# Shaping a nanobody against feline APOBEC-3Ca

The target was the DNA dC->dU-editing enzyme APOBEC-3Ca from the cat, Felis catus.

Target sequence: MEPWRPSPRNPMDRIDPNTFRFHFPNLLYASGRKLCYLCFQVETEDYFSCDDSDRGVFRNKVHPWARCHAEQCFLSWFRDQYPYRDEYYNVTWFLSWSPCPTCAEEVVEFLEEYRNLTLSIFTSRLYYFWDPNYQEGLCKLWDAGVQLDIMSCDDFKHCWDNFVDHKGMRFQRRNLLKDYDFLAAELQEILR

Starting nanobody, numbered sequentially along the chain: QVQLVESGGGVVQPGRSLRLSCAASGFTFITNLMGWYRQAPGKQRELVASIRGAGGKTNYADSVKGRFTISRDNSKNTMYLQMNSLKPEDTAVYYCAKLNFRYGSVSPAYWGQGTQVTVSS

However plausible they seem, the structures and binding effects described here were all computed, and none was measured.

## The nanobody's binding loops

The first design combined G55V in CDR2 with R102Y and V106Y in CDR3, and together they kept predicted affinity at the poor level of the starting nanobody. Valine added a branched side chain where there had been none, while the tyrosines offered the broad aromatic surfaces common in antibody interfaces. Yet neither this variant nor the starting nanobody could be placed on the target with confidence. The starting sequence remained the template, meaning the best design so far, on which the next replacements were made.

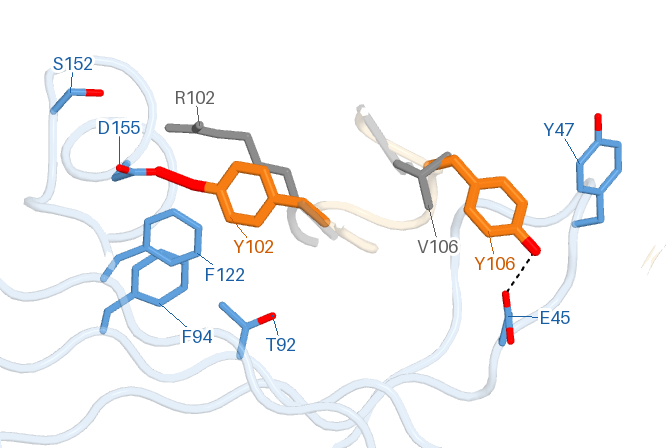
R102Y and V106Y are shown with old side chains in gray, new ones in orange and target residues in blue, including Tyr47, Phe94, Phe122 and Asp155. Dashes in these pictures mark polar contacts in a single prediction; the text goes by what most predictions agree on, which may be fewer bonds.

The K57Y variant was predicted to interact just as weakly as the template. The replacement exchanged a flexible, positively charged CDR2 side chain for a neutral ring. No reliable binding arrangement emerged, so there were no contacts to compare, and Lys57 stayed.

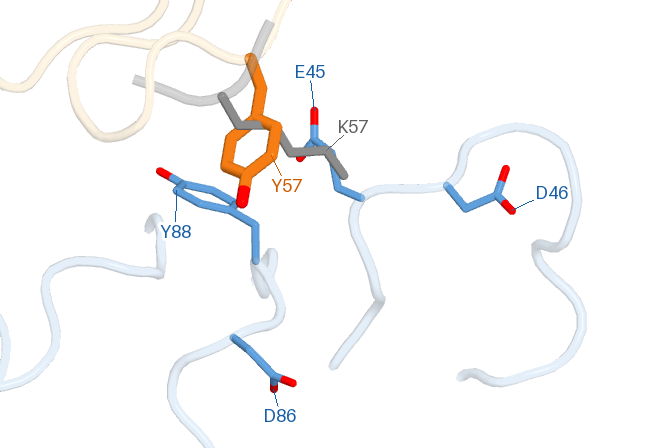
K57Y is shown with target residues Glu45, Asp46, Asp86 and Tyr88.

Applied to this binder, Y103F was predicted to be neutral for binding. This small CDR3 change kept the aromatic ring and removed only its hydrogen-bonding hydroxyl. The nanobody's position on the target remained uncertain, and the replacement was dropped.

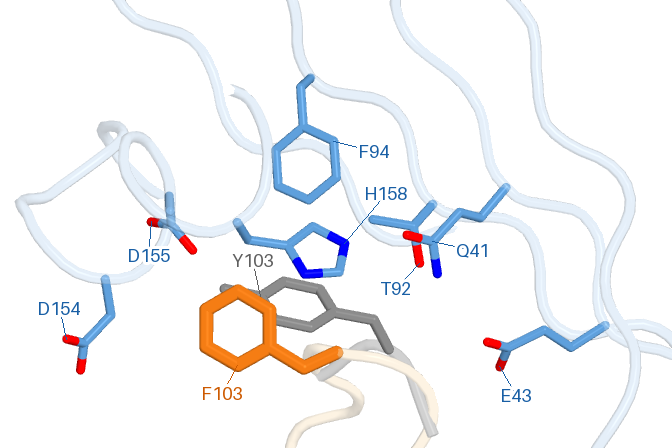
Y103F appears among target residues including Phe94, Asp154, Asp155 and His158.

For the R52G variant, the modelled interface bound no differently. Replacing arginine with glycine stripped a long, charged side chain from CDR2 and allowed the backbone more freedom. The nanobody still found no convincing place on the target, and the template kept Arg52.

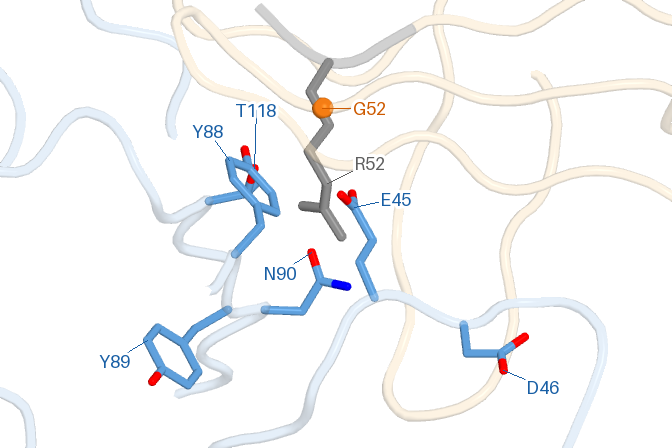
R52G is shown with target residues including Glu45, Tyr88 and Asn90.

When Y103S was introduced into the template, predicted binding was left as poor as before. Serine retained a hydroxyl at this CDR3 position but gave up the ring, and again there was no dependable complex. Tyr103 stayed. Such a tie said little about the residue's importance, because the template had no established interface to lose.

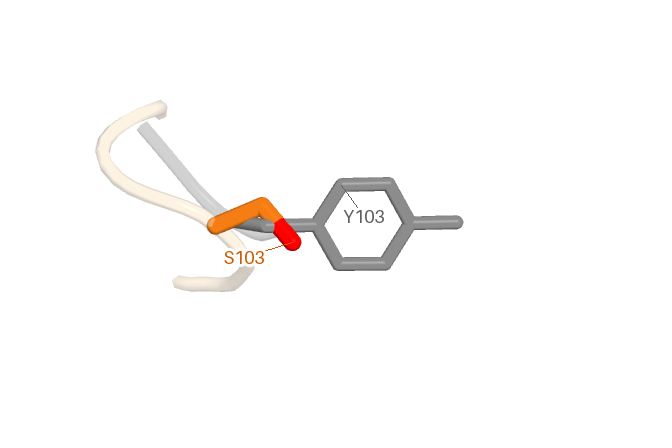
Y103S is shown with the old binder laid onto the new pose and no target residue near enough to draw.

With the template as the baseline, T28K and T31E in CDR1, together with S105Y in CDR3, left predicted affinity equally low. These replacements put opposite charges into one loop and another ring into the other. They produced no well-defined complex, and none was carried forward.

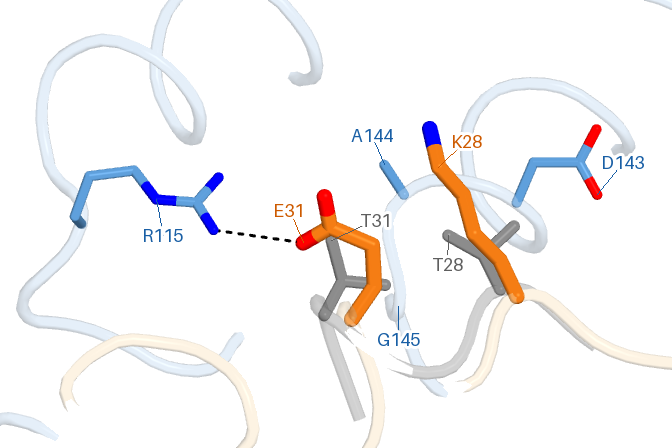
T31E and T28K are shown with target residues Arg115, Asp143, Ala144 and Gly145.

The interaction made by the N59Q variant was computed to be no stronger or weaker than the template's. Glutamine preserved the amide of this CDR2 residue and extended its reach by a methylene group. The binding arrangement stayed unresolved, and Asn59 was retained.

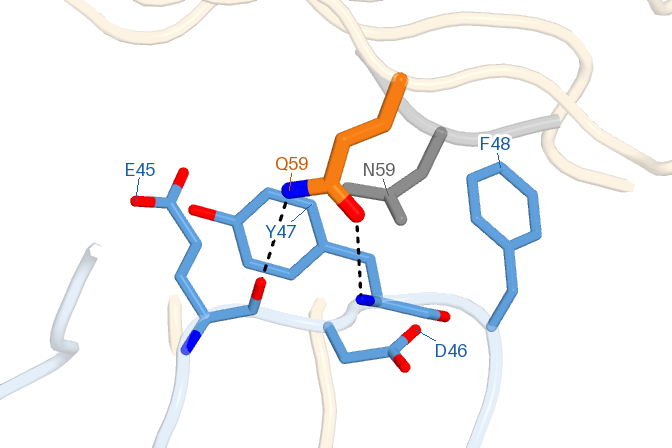
N59Q appears with target residues Glu45, Asp46, Tyr47 and Phe48.

## The middle of CDR2

Applied to the starting nanobody, G55D was predicted to be beneficial for binding. The nanobody now took up a defined position, with its new Asp55 in CDR2 resting against target Tyr88. Elsewhere, binder Thr31 lay against target Ala144, and binder Asn100 against target Gln147.

Aspartate supplied a side chain where glycine had none, and it may also have restrained a flexible turn. Its modelled contact was packing, with no salt bridge to suggest a direct role for the charge. Valine at this position had not helped, but it had come with two other replacements, so the comparison was imperfect. The G55D design became the template.

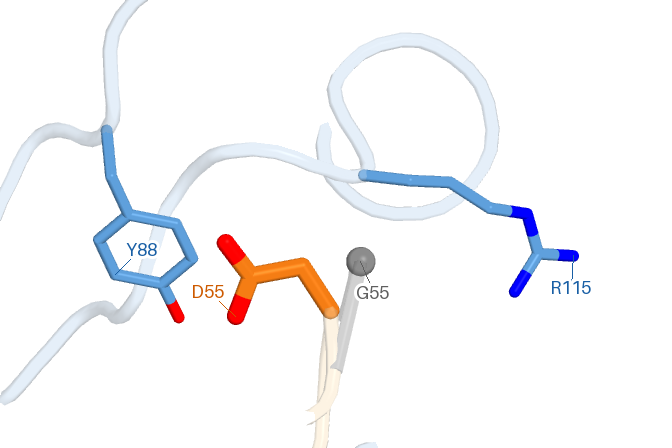
G55D is shown with target residues Tyr88 and Arg115.

## CDR1 and the base of CDR3

For the variant carrying T31L, A54P and N100P, predicted binding was about the same as the template's. In the template, binder Thr31 in CDR1 met target Ala144, Ala54 in CDR2 met target Tyr88, and Asn100 in CDR3 met target Gln147. With all three replaced, the complex became too uncertain for contacts to be assigned. Proline restricts the backbone and removes its amide hydrogen, so either proline could have altered a loop, but this design could not separate the effects. It was set aside.

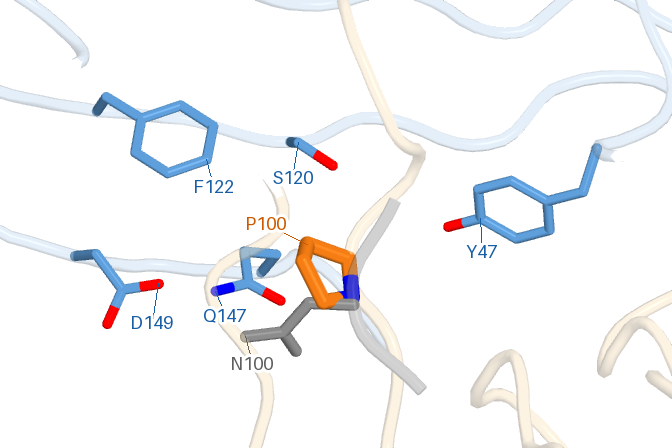
N100P is shown with target residues including Ser120, Phe122, Gln147 and Asp149.

When T31R was introduced, predicted binding was left essentially unchanged. The small CDR1 threonine had touched target Ala144, whereas the arginine variant had no trustworthy placement. An alanine side chain offers a positive charge nothing to pair with, which may explain the lack of gain. The template stayed as it was.

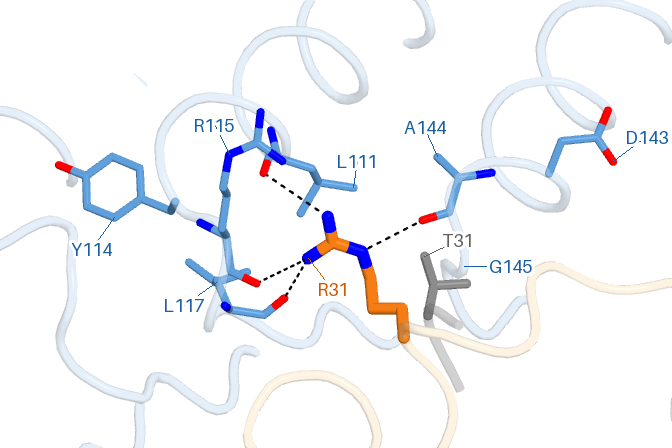
T31R appears with target residues including Arg115, Asp143, Ala144 and Gly145.

Against the same baseline, T31L alone raised predicted affinity greatly. Binder Leu31 sat against target Ala144, as threonine had, and nearby binder Phe27 gained a contact with target Trp142. A nonpolar leucine plausibly suited the alanine's methyl group better than threonine or arginine did, and may have seated CDR1 so that the aromatic rings could meet.

This design became the template, now carrying G55D and T31L. The same leucine had brought no gain alongside A54P and N100P, which suggested that one or both prolines had cancelled its benefit.

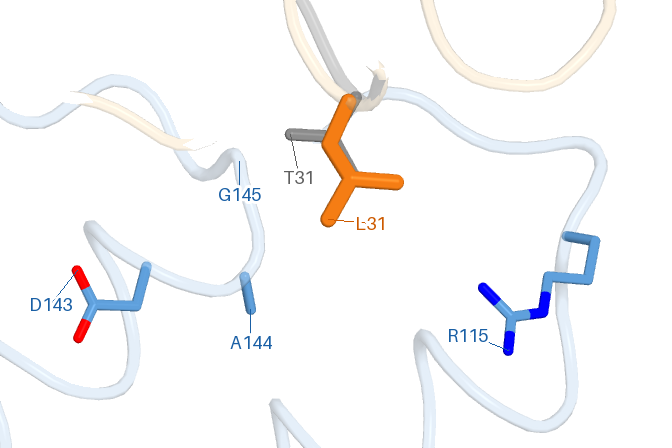
T31L is shown with target residues Arg115, Asp143, Ala144 and Gly145.

The interaction made by the N100L variant kept roughly the template's predicted strength. At the base of CDR3, leucine lay against target Gln147 just as asparagine had. Hydrogen bonds appeared from the binder's Ala54 backbone to target Arg115, from binder Lys98 to target Gln147, and from binder Tyr103 to the backbone of target Asp154. However, the binder's Phe101 backbone lost its hydrogen bond to target Gln147, and Tyr103 came away from target Phe94. Gains and losses apparently balanced, and the template kept Asn100.

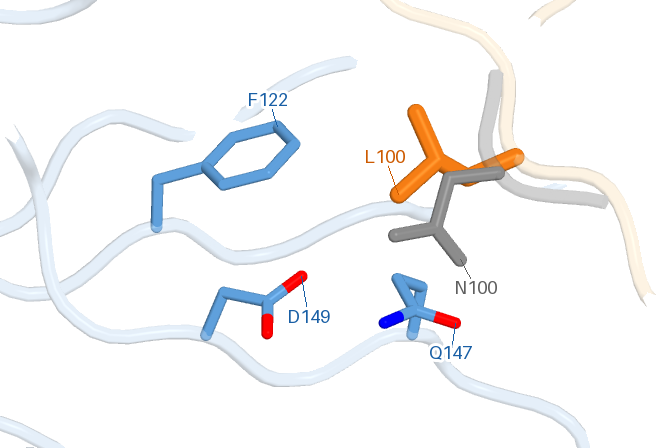
N100L is shown with target residues Phe122, Gln147 and Asp149.

## Around target Glu45 and Tyr88

Applied to this template, R52I was predicted to be severely detrimental to binding. Arg52 in CDR2 had formed a salt bridge with target Glu45 while lying against target Tyr88. With isoleucine there, the nanobody no longer had a well-defined position. Arginine can offer both a charge to a carboxylate and a long, flat-ended surface to a ring, and the shorter, uncharged isoleucine probably could not fill that double role. Arg52 was kept. Its earlier removal by R52G had likely seemed harmless because there was then no settled interface to disrupt.

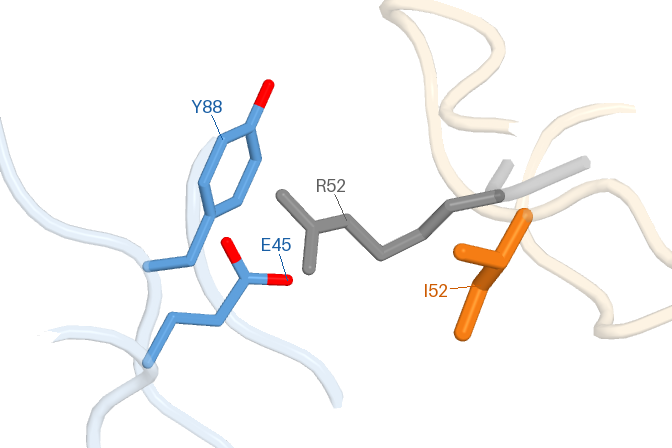
R52I appears with target residues Glu45 and Tyr88.

For the variant combining T28F, D55Y and K57H, the modelled interface bound worse. The nanobody shifted on the target. In CDR1, Thr28 had hydrogen-bonded to the backbone of target Asp143, whereas Phe28 leaned on target Trp142. In CDR2, Tyr55 met target Arg115 in place of Tyr88. Binder His57 touched target Tyr88 and hydrogen-bonded to target Glu45, where lysine had made a salt bridge.

Unchanged residues were affected too. Binder Leu31 moved from target Ala144 to Trp142 and Asp143, and the binder's framework Leu47 reached target Tyr47. Binder Phe27 lost target Trp142, and binder Arg52 lost its salt bridge to target Glu45. The loss of charge pairing at Glu45 was a plausible cause of the decline, though no single replacement could be blamed. All three were discarded.

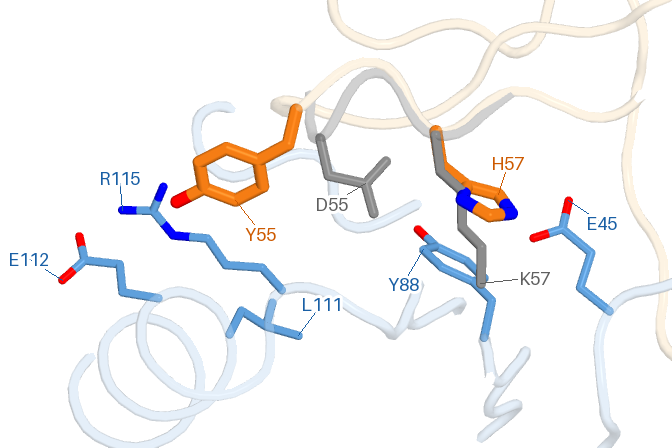
K57H and D55Y are shown with the old binder laid onto the new pose, beside target residues including Glu45, Tyr88 and Arg115.

## CDR2 and CDR3 along the target surface

When A54P, N100V and V106P were introduced together, predicted binding improved. In this template Ala54 had no lasting target contact, but Pro54 joined the CDR2 residues around target Tyr88. In CDR3, Val100 kept asparagine's contact with target Gln147 and also reached target Phe122, a suitable partner for a compact, nonpolar side chain. Neither valine nor proline at binder position 106 touched the target consistently, so any effect there was presumably through loop shape.

Binder Leu31 also extended onto target Gly145. Hydrogen bonds formed from binder Lys98 to target Gln147 and from binder Tyr103 to the backbone of target Asp154, while the one from the binder's Phe101 backbone to Gln147 disappeared. Those bond changes had also accompanied N100L without benefit, so the new packing or stiffer loops seemed likelier explanations, although credit could not be divided among the replacements. All three entered the template. The tolerance of Pro54 here also made Pro100 the likelier obstacle in the earlier design with T31L, A54P and N100P.

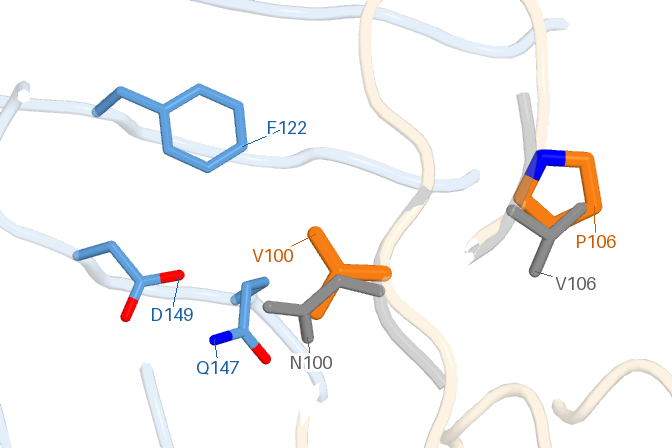
N100V and V106P are shown with target residues Phe122, Gln147 and Asp149.

With this new template as the baseline, K57Y kept predicted affinity about level. Binder Lys57 had formed a salt bridge with target Glu45, whereas tyrosine found no regular partner. The backbones of binder Gln1 and target Arg192 gained a hydrogen bond, while binder Thr28 stopped packing against target Asp143 and the binder's Phe101 backbone lost its bond to target Ser120. The lysine's salt bridge thus appeared dispensable, perhaps because binder Arg52 still paired with Glu45. The replacement was not adopted.

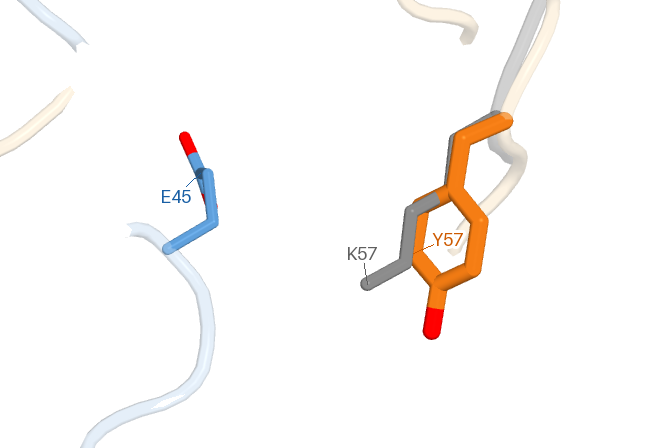
K57Y is shown with target residue Glu45.

The interaction made by the F101G variant lost a great deal of predicted strength against the template. Phe101 in CDR3 had pressed against target Glu43 and Asn90, with its backbone hydrogen-bonded to target Ser120. The glycine variant could not be positioned reliably. Glycine can make the same backbone bond in principle, so the damage probably came from losing the ring's packing, loosening the loop, or both. Phe101 was retained.

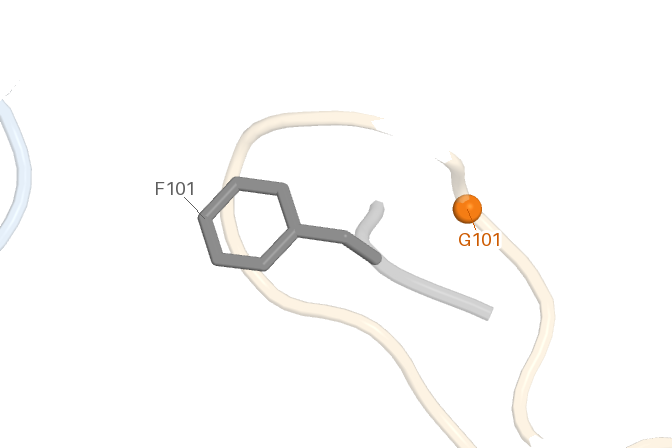
F101G is shown with the old binder laid onto the new pose and no target residue close enough to appear.

## The whole interface

The best design overall carried T31L, A54P, G55D, N100V and V106P. It had a confidently modelled interface and was predicted to bind far better than the starting nanobody.

Final sequence: QVQLVESGGGVVQPGRSLRLSCAASGFTFILNLMGWYRQAPGKQRELVASIRGPDGKTNYADSVKGRFTISRDNSKNTMYLQMNSLKPEDTAVYYCAKLVFRYGSPSPAYWGQGTQVTVSS

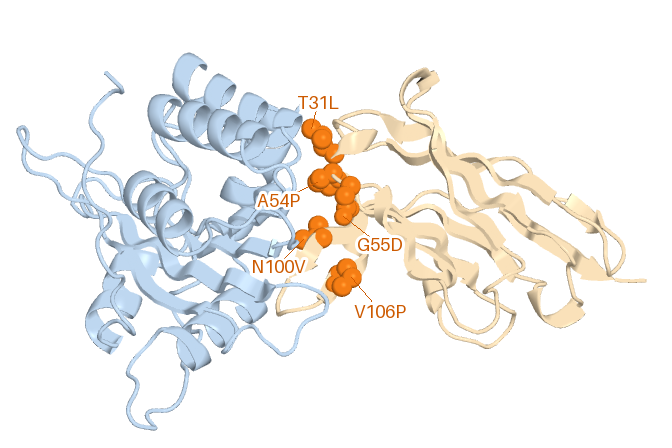
The final complex is shown with the target in pale blue, the binder in pale orange and the side chains that differ from the start as orange spheres.

In CDR1, the predictions favored a nonpolar leucine at position 31, against target Ala144 and Gly145. Beside it, binder Phe27 and framework Val2 covered target Trp142, which also hydrogen-bonded to the binder's Gly26 backbone, while binder Thr28 bonded to the backbone of target Asp143. In CDR2, they favored a long, positive Arg52 paired with target Glu45, and compact Pro54 and Asp55 against target Tyr88. The charge at binder position 57 mattered less.

In CDR3, the favored design placed a small hydrophobic Val100 against target Phe122 and Gln147, and an aromatic Phe101 over target Glu43 and Asn90. Binder Arg102 lay on target Phe122 and formed salt bridges with target Asp149 and Asp155. Binder Tyr103 fitted among target Phe94, Asp154, Asp155 and His158, hydrogen-bonding to the aspartates, and binder Lys98 and Tyr110 bonded to target Gln147. The case for Lys98, Arg102, Tyr103 and Tyr110 rested on contacts alone, since none was replaced after the interface had formed.

Above all, the predictions favored keeping the binder's leucine at 31, arginine at 52 and aromatic ring at 101. They argued against isoleucine at 52, glycine at 101 and the joint introduction of rings at 28, 55 and 57, and more tentatively against proline at 100.